Interviewer: What is the target, and where does the binder sit?

Designer: It is the sulfur carrier subunit of molybdopterin synthase from Prosthecochloris. A nanobody is modelled against a site made of strands, neighbouring helices and loops. All structures and binding outcomes here are computed, not measured.

Interviewer: The target sequence is: MDINVKCFASARELLQRSELVLTLANGATIDDVERAIRALSPELGKMPFMLAHNKAYPEAGTPVREGDELAIIPPVSGG

The starting nanobody is: EVQLVESGGGVVQPGGSLRLSCVASRITYRLLQVAWYRQTPGNQRDWLATIAYTGDKNYADSVKGRFTVSRDNAKNTVYLQMNSLRPEDTALYYCRDAVESYWGQGTLVTVSS

A model of the two together, with the target as the first chain:
Amino acid sequence: MDINVKCFASARELLQRSELVLTLANGATIDDVERAIRALSPELGKMPFMLAHNKAYPEAGTPVREGDELAIIPPVSGG
Amino acid sequence: EVQLVESGGGVVQPGGSLRLSCVASRITYRLLQVAWYRQTPGNQRDWLATIAYTGDKNYADSVKGRFTVSRDNAKNTVYLQMNSLRPEDTALYYCRDAVESYWGQGTLVTVSS
């Protein structure tokens, strides 16, 4: 299952890109997506951020489907 | 432009082992997440395993315990160690850079007695 993730602010800086595609097991939840994002870099692993799911903030355990849009939203935006 | 190149496929007997390699064409291209897939004729590509830059790994249930994914960041290379191979593991094996959605050309694995 492939999930599109948009990267904003410090996440965009860390990853050197504005979006990426993650591959997850079928049946993955928003929690699994967060774990996968934090595994992309040691700095992301320690950084606070929120995940938007289809332009909303999901509850823990929310399932994610292929084609969903996710965004990494850090607490500080630096220009 | 970045390309992924799979290698290590071949013919092996049931119960045998193979190690596949996946390398990016540019050493400065950081592989953030690499996924392994396989495909048989007439079927979709099946996901097998994923490894992240920090080493976090996930496996499909069908290969858990038999396949191991690993990476060498100094060589910008990801490996798939396949043990206890079965005839149903016969397929074209692909690696994919999930970040840029690049696919390799595939390497053929045939498990036959």
């Amino acid at each position: 299952m492939d999930i599109n993730v948009k990267c904003f602010a410090s996440a965009r800086e860390l990853l050197q890109r504005s979006e990426l595609v993650l591959t997850l097991a079928n049946g993955a939840t928003i929690d699994d997506v967060e774990r996968a994002i934090r595994a992309l870099s040691p700095e992301l692993g320690k950084m606070p951020f929120m995940l938007a799911h289809n332009k909303a903030y999901p509850e823990a355990g929310t399932p994610v489907r292929e084609g969903d849009e996710l965004a990494i939203i850090p607490p500080v935006s630096g220009g | 432009e970045v390309q992924l190149v799979e290698s290590g496929g071949g013919v092996v007997q049931p119960g045998g082992s193979l190690r596949l390699s996946c390398v990016a064409s540019r050493i400065t291209y950081r592989l953030l997440q690499v996924a392994w897939y396989r495909q048989t004729p007439g079927n979709q590509r099946d996901w097998l395993a994923t490894i992240a830059y920090t080493g976090d790994k996930n496996y499909a249930d069908s290969v858990k315990g038999r396949f191991t994914v690993s990476r060498d960041n100094a060589k910008n290379t990801v490996y798939l160690q396949m043990n206890s191979l079965r005839p149903e593991d016969t397929a074209l094996y692909y690696c994919r850079d999930a970040v840029e959605s690049y696919w390799g050309q595939g390497t053929l694995v045939t498990v036959s007695s």

Numbering runs sequentially along each chain, without an antibody scheme. What does p.Glu100Ser + p.Ser101Thr do in CDR3?

Designer: Binder Glu100 grazes target Arg17, while Ser101 has no steady partner. The variant ranks worse than the start and cannot be placed reliably. Losing the negative charge near the arginine may matter, though the changes are not separated.

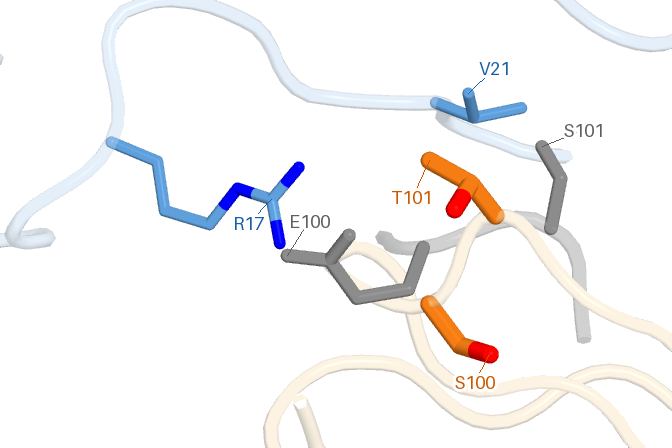
The p.Glu100Ser + p.Ser101Thr changes near target Arg17 and Val21, with old side chains gray, new ones orange and target residues blue. Dashes in these pictures mark polar contacts in a single prediction; some don't hold up in repeat predictions, and the text doesn't count them.

Interviewer: And p.Glu100Ile alone?

Designer: This replaces the same light contact with target Arg17. Computed binding goes down, and the binder's placement is uncertain. A hydrocarbon probably suits that positive neighbour less than an acid does.

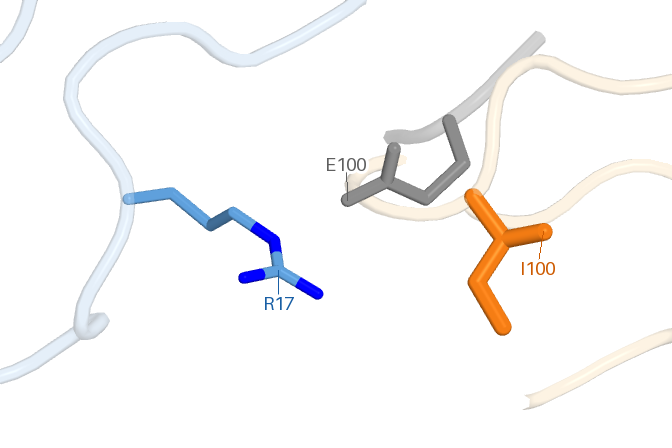
The p.Glu100Ile change beside target Arg17.

Interviewer: What about p.Ala98Thr?

Designer: In CDR3, Ala98 makes a backbone-to-backbone hydrogen bond with target Val21. The variant ranks better and becomes the parent sequence, on which further changes are made. Threonine bonds to that same backbone and rests against target Thr23, although binder Arg96 loses its bond to Thr23. A small side chain with both hydroxyl and methyl groups plausibly suits this strand.

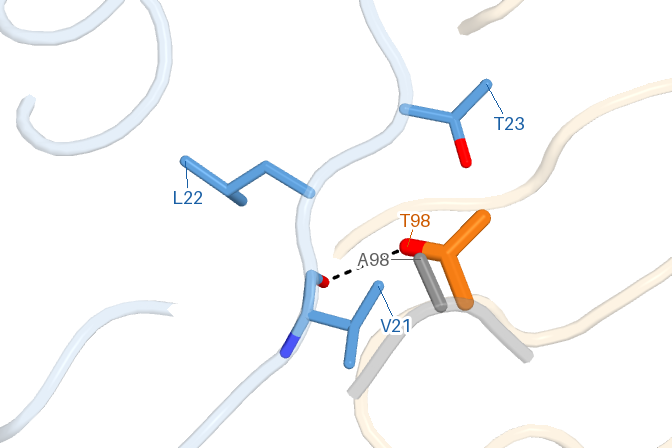
The p.Ala98Thr change along target Val21, Leu22 and Thr23.

Interviewer: How does p.Asp56Leu + p.Asn58Leu fare in CDR2?

Designer: Binder Asp56 lies against target Arg35 and Ala39, forming a salt bridge with the arginine; Asn58 has no lasting contact. The pair is predicted to bind more tightly and joins the parent sequence. Leu56 touches the same residues without the bridge, Leu58 reaches target Leu24, and binder Thr50 gains a hydrogen bond to the target's Thr23 backbone. Added hydrophobic contact may outweigh the lost charge pair, but neither leucine can take sole credit.

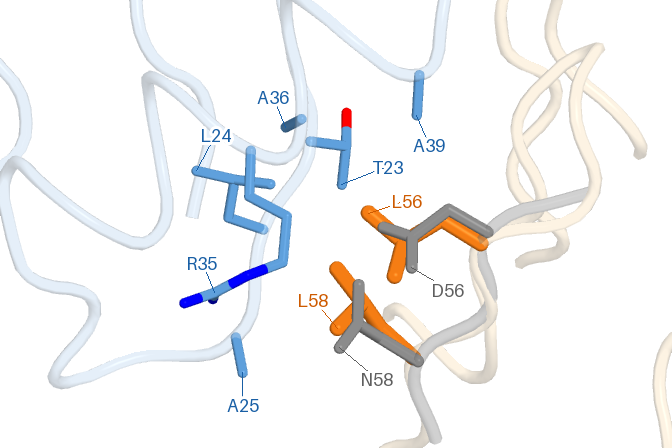
The p.Asp56Leu + p.Asn58Leu changes near target Leu24, Arg35 and Ala39.

Interviewer: What happens with p.Leu32Val + p.Thr54Asn?

Designer: Leu32 in CDR1 touches target Leu40. Thr54 in CDR2 hydrogen-bonds to the target's Ala39 backbone through both backbone and side chain, and contacts target Ser41 and Pro42. The variant scores far below the parent sequence, with no dependable placement. Valine may be too short, or asparagine may fit the helix end poorly.

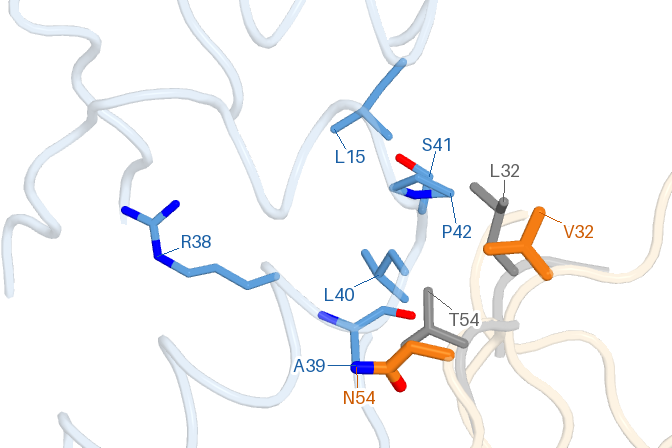
The p.Leu32Val + p.Thr54Asn changes overlaid on the earlier pose, near target Ala39, Leu40 and Pro42.

Interviewer: And p.Leu32Phe + p.Ala35Pro?

Designer: These CDR1 residues touch target Leu40 and Thr23, respectively. The variant ranks worse. Both contacts survive, Phe32 also reaches target Leu15, and binder Gln33 settles against target Thr23. However, binder Tyr37 and Thr50 lose their hydrogen bonds to that threonine, and Glu100 loses the salt bridge it makes with target Arg17 in the parent sequence. Extra packing apparently fails to repay those losses.

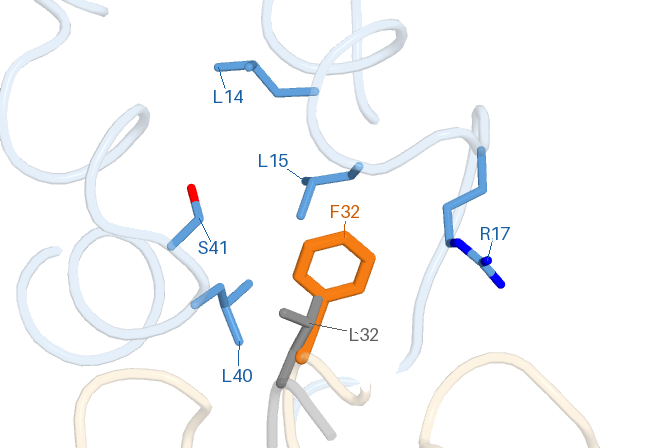
The p.Leu32Phe change near target Leu15 and Leu40.

Interviewer: What does p.Arg30Lys + p.Ser101Asp do?

Designer: Arg30 in CDR1 forms a salt bridge with target Glu43, and binder Ser101 has no regular contact. Computed binding goes down sharply. The nanobody sits differently, with neither new residue holding the target. The contacts do not reveal which change is responsible.

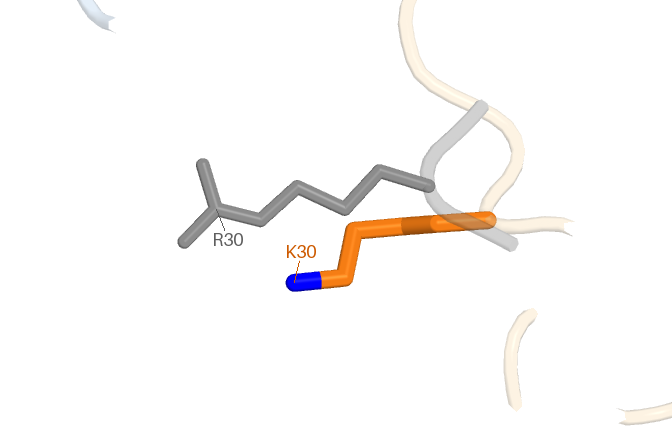
The p.Arg30Lys change, with the old binder overlaid on the new pose and no target residue near enough to draw.

Interviewer: How about p.Arg30Trp + p.Ala35Ser?

Designer: Binder Arg30 pairs with target Glu43, and Ala35 rests on target Thr23. This variant ranks far worse. Trp30 finds no steady partner, Ser35 only brushes the threonine, and binder Thr50 and Thr98 lose their bonds to the target backbone. A loosened hold on the strand is a plausible cause.

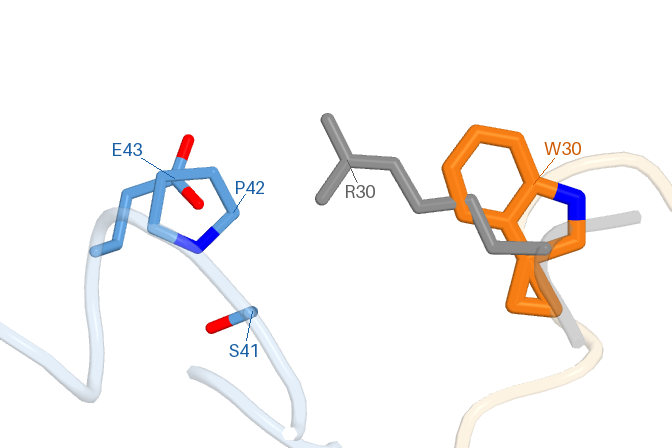
The p.Arg30Trp change near target Ser41, Pro42 and Glu43.

Interviewer: What comes of p.Thr98Glu + p.Val99Glu?

Designer: Binder Thr98 bonds to the target's Val21 backbone, and Val99 leans on target Arg17. The variant is predicted to bind far more weakly, and no reliable arrangement emerges. Despite the nearby arginine, long acidic side chains may be costly to bury here.

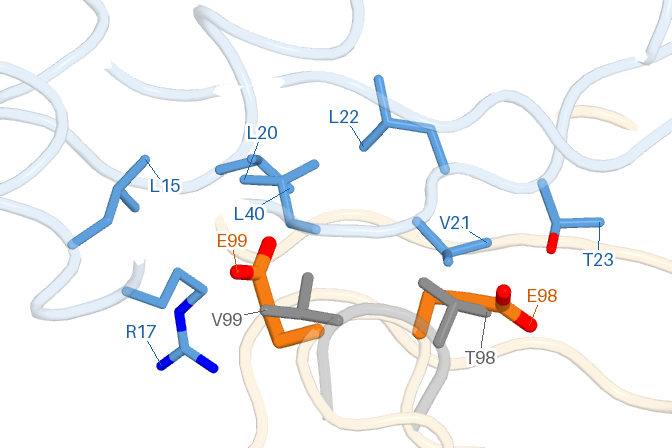
The p.Thr98Glu + p.Val99Glu changes overlaid on the earlier pose, near target Arg17, Leu20 and Val21.

Interviewer: And p.Gln33Tyr?

Designer: Gln33 in CDR1 touches target Leu22 and hydrogen-bonds to the target's Thr23 backbone. Tyrosine scores far below it. The new residue keeps those interactions and adds packing with target Thr23, Ala36 and Leu40, while binder Val99 gains a backbone bond to target Arg17. Yet binder Arg30, Leu32 and Thr50 lose contacts, suggesting that the ring makes room at its neighbours' expense.

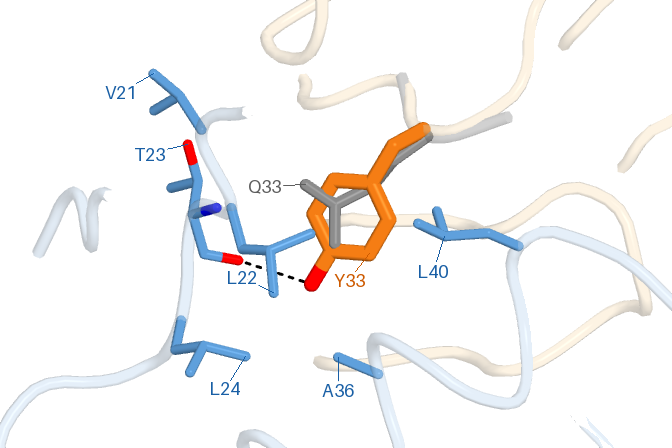
The p.Gln33Tyr change among target Leu22, Thr23, Ala36 and Leu40.

Interviewer: How does p.Tyr53Thr + p.Thr98Val compare?

Designer: Tyr53 in CDR2 lies against target Pro42, and Thr98 bonds to target Val21. Computed binding goes down steeply, leaving the pose unresolved. Valine has threonine's shape without its hydroxyl, while position 53 loses an aromatic ring; either loss could matter.

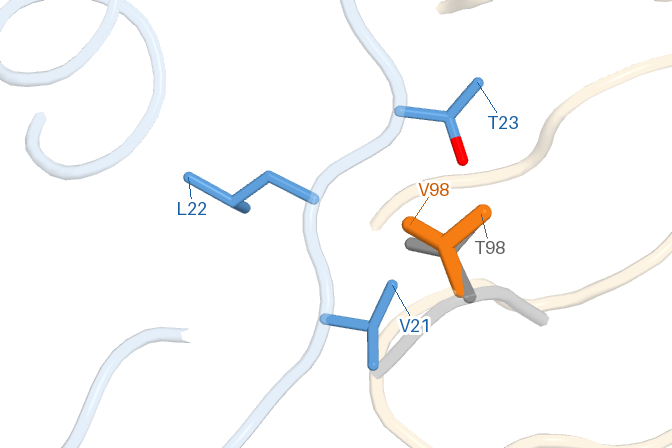
The p.Thr98Val change overlaid on the earlier pose, along target Val21, Leu22 and Thr23.

Interviewer: What about p.Leu58Tyr + p.Arg96Lys?

Designer: Binder Leu58 touches target Leu24, and Arg96 in CDR3 forms a salt bridge with target Asp2. The variant ranks about level, so the parent sequence stays. Both replacements retain those contacts, although framework Tyr37 loses its bond to target Thr23. Preserved packing and charge probably suffice in this combination.

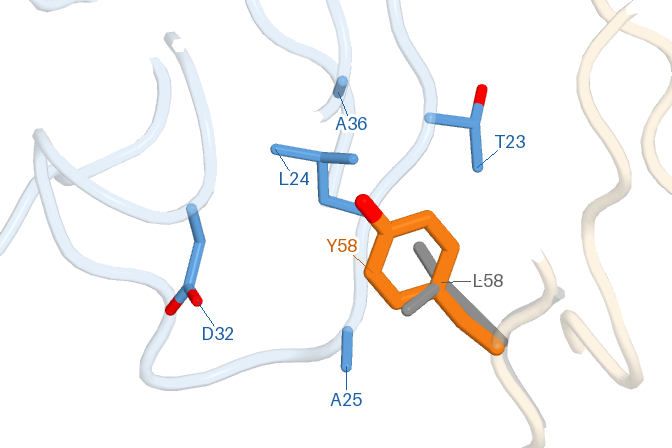
The p.Leu58Tyr change near target Leu24, Ala25 and Asp32.

Interviewer: And p.Tyr53Arg?

Designer: This replaces the ring resting on target Pro42. The variant ranks far worse and has no trustworthy placement. Aromatic faces often stack well against proline, which a flexible, charged arginine probably cannot match.

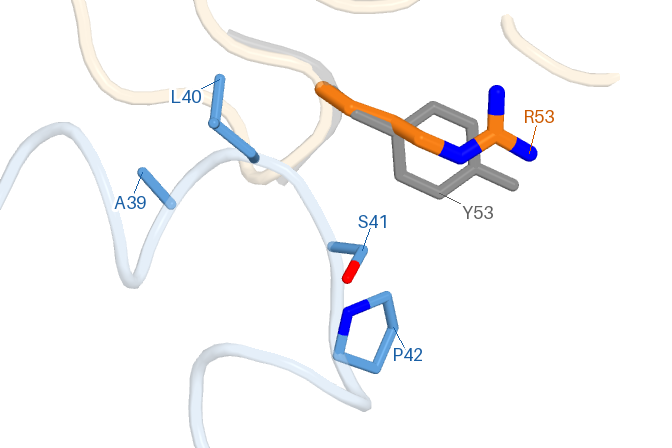
The p.Tyr53Arg change overlaid on the earlier pose, near target Leu40 and Pro42.

Interviewer: What happens with p.Ala52Ile + p.Thr98Met?

Designer: Ala52 in CDR2 touches target Ala39, while Thr98 bonds to target Val21. The pair is predicted to bind much more weakly, with no clear pose. Both replacements are larger, so crowding is possible, and methionine also lacks the hydroxyl.

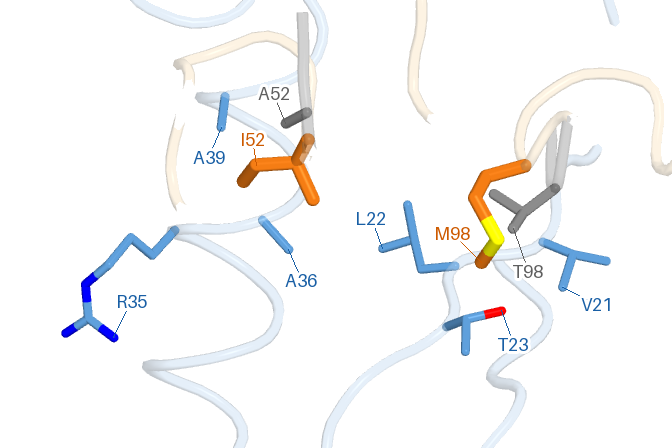
The p.Ala52Ile + p.Thr98Met changes overlaid on the earlier pose, near target Val21, Thr23 and Ala39.

Interviewer: What does p.Glu100Asp do?

Designer: In the parent sequence, Glu100 lies against target Arg17 and forms a salt bridge with it. Computed binding goes up, and the change is carried forward. Asp100 keeps the bridge, binder Arg96 regains its bond to target Thr23, and Val99 gains a backbone-to-backbone bond with target Val21. The shorter acid may let CDR3 sit more closely along the strand.

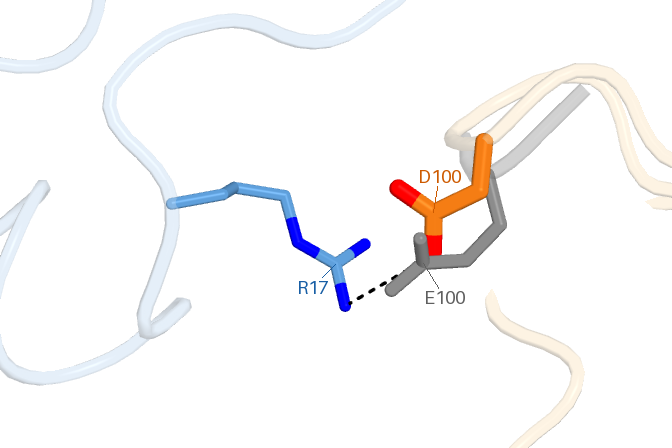
The p.Glu100Asp change beside target Arg17.

Interviewer: How about p.Arg96Lys + p.Thr98Met?

Designer: Binder Arg96 engages target Asp2 and Thr23, and Thr98 bonds to target Val21. The variant scores far below the new parent sequence and cannot be positioned with confidence. Methionine is the likelier cause, since lysine is tolerated in an earlier combination, but neither change is isolated.

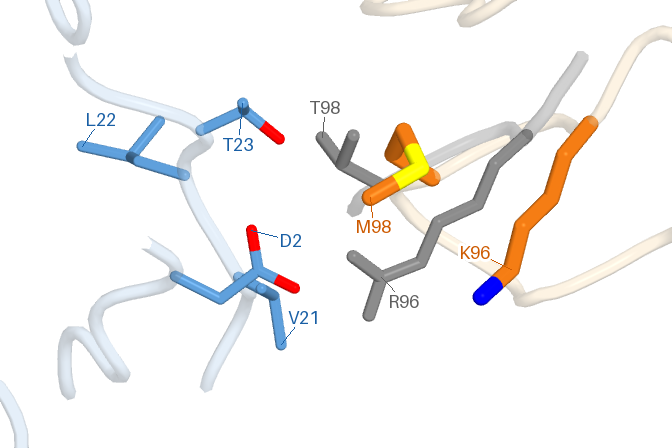
The p.Arg96Lys + p.Thr98Met changes near target Asp2, Val21 and Thr23.

Interviewer: And p.Arg96Gln?

Designer: The arginine supplies a salt bridge to target Asp2 and a hydrogen bond to target Thr23. With glutamine, computed binding goes down greatly and the placement is uncertain. Glutamine can hydrogen-bond but is shorter and neutral, so charge and reach probably matter.

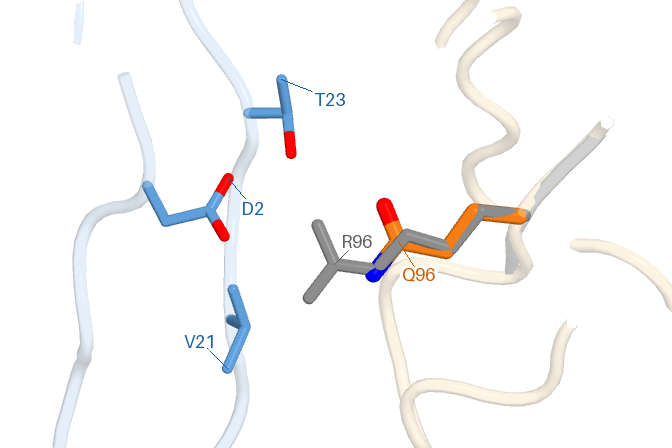
The p.Arg96Gln change overlaid on the earlier pose, near target Asp2 and Thr23.

Interviewer: What comes of p.Arg30Ala?

Designer: This removes the side chain paired with target Glu43. The variant ranks about the same, and the parent sequence is kept. Ala30 makes no steady contact, and binder Arg96 loses its bond to target Thr23. Meanwhile, binder Tyr29 bonds to the target's Leu14 backbone and touches its Leu15 and Gln16. The salt bridge seems dispensable, perhaps because these contacts compensate.

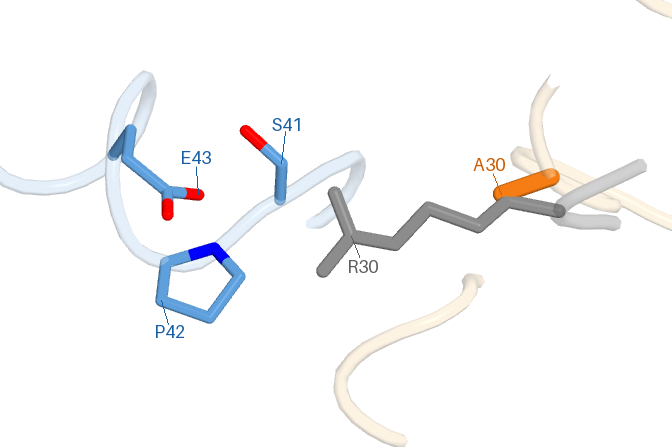
The p.Arg30Ala change near target Ser41, Pro42 and Glu43.

Interviewer: How does p.Arg30Tyr + p.Ala35Lys fare?

Designer: Binder Arg30 pairs with target Glu43, and Ala35 sits against target Thr23. The variant ranks far worse, without a settled pose. Since position 30 tolerates alanine, lysine crowding position 35 is a reasonable suspicion, though the tyrosine could contribute.

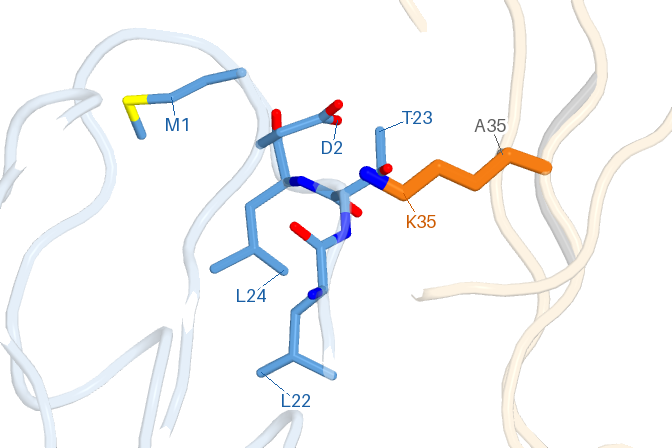
The p.Ala35Lys change overlaid on the earlier pose, near target Asp2, Thr23 and Leu24.

Interviewer: Which design ranks best overall?

Designer: The one carrying p.Asp56Leu + p.Asn58Leu + p.Ala98Thr + p.Glu100Asp. It scores far above the start, with a moderately confident predicted interface.

Its sequence is: EVQLVESGGGVVQPGGSLRLSCVASRITYRLLQVAWYRQTPGNQRDWLATIAYTGLKLYADSVKGRFTVSRDNAKNTVYLQMNSLRPEDTALYYCRDTVDSYWGQGTLVTVSS

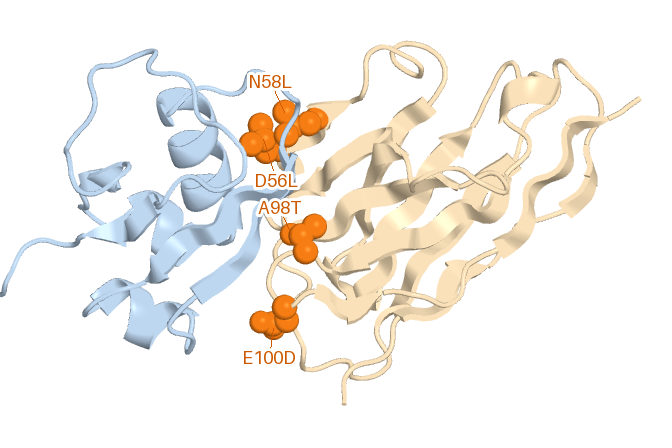
The final complex, with the target pale blue, the binder pale orange and side chains that differ from the start as orange spheres.

Interviewer: What does this target want from a binder?

Designer: The predictions favor hydrogen bonds along the target strand from Val21 to Thr23, supplied by binder Gln33, Tyr37, Thr50, Arg96, Thr98 and the Val99 backbone. Around these, they favor a positive residue at binder position 96 for target Asp2, a short acid at 100 for target Arg17, and a small hydroxyl-bearing side chain at 98.

In CDR2, they favor leucines at 56 and 58 as a pair, and tyrosine at 53 against target Pro42. Keeping binder Leu32, Ala35, Ala52 and Thr54 also looks preferable, though that evidence comes from combined changes. They disfavor a bulky ring at 33, arginine at 53 and loss of charge at 96 or 100, as well as the combinations with long side chains at 35 or 98. Added contacts do not appear to help when they displace the surrounding hydrogen bonds.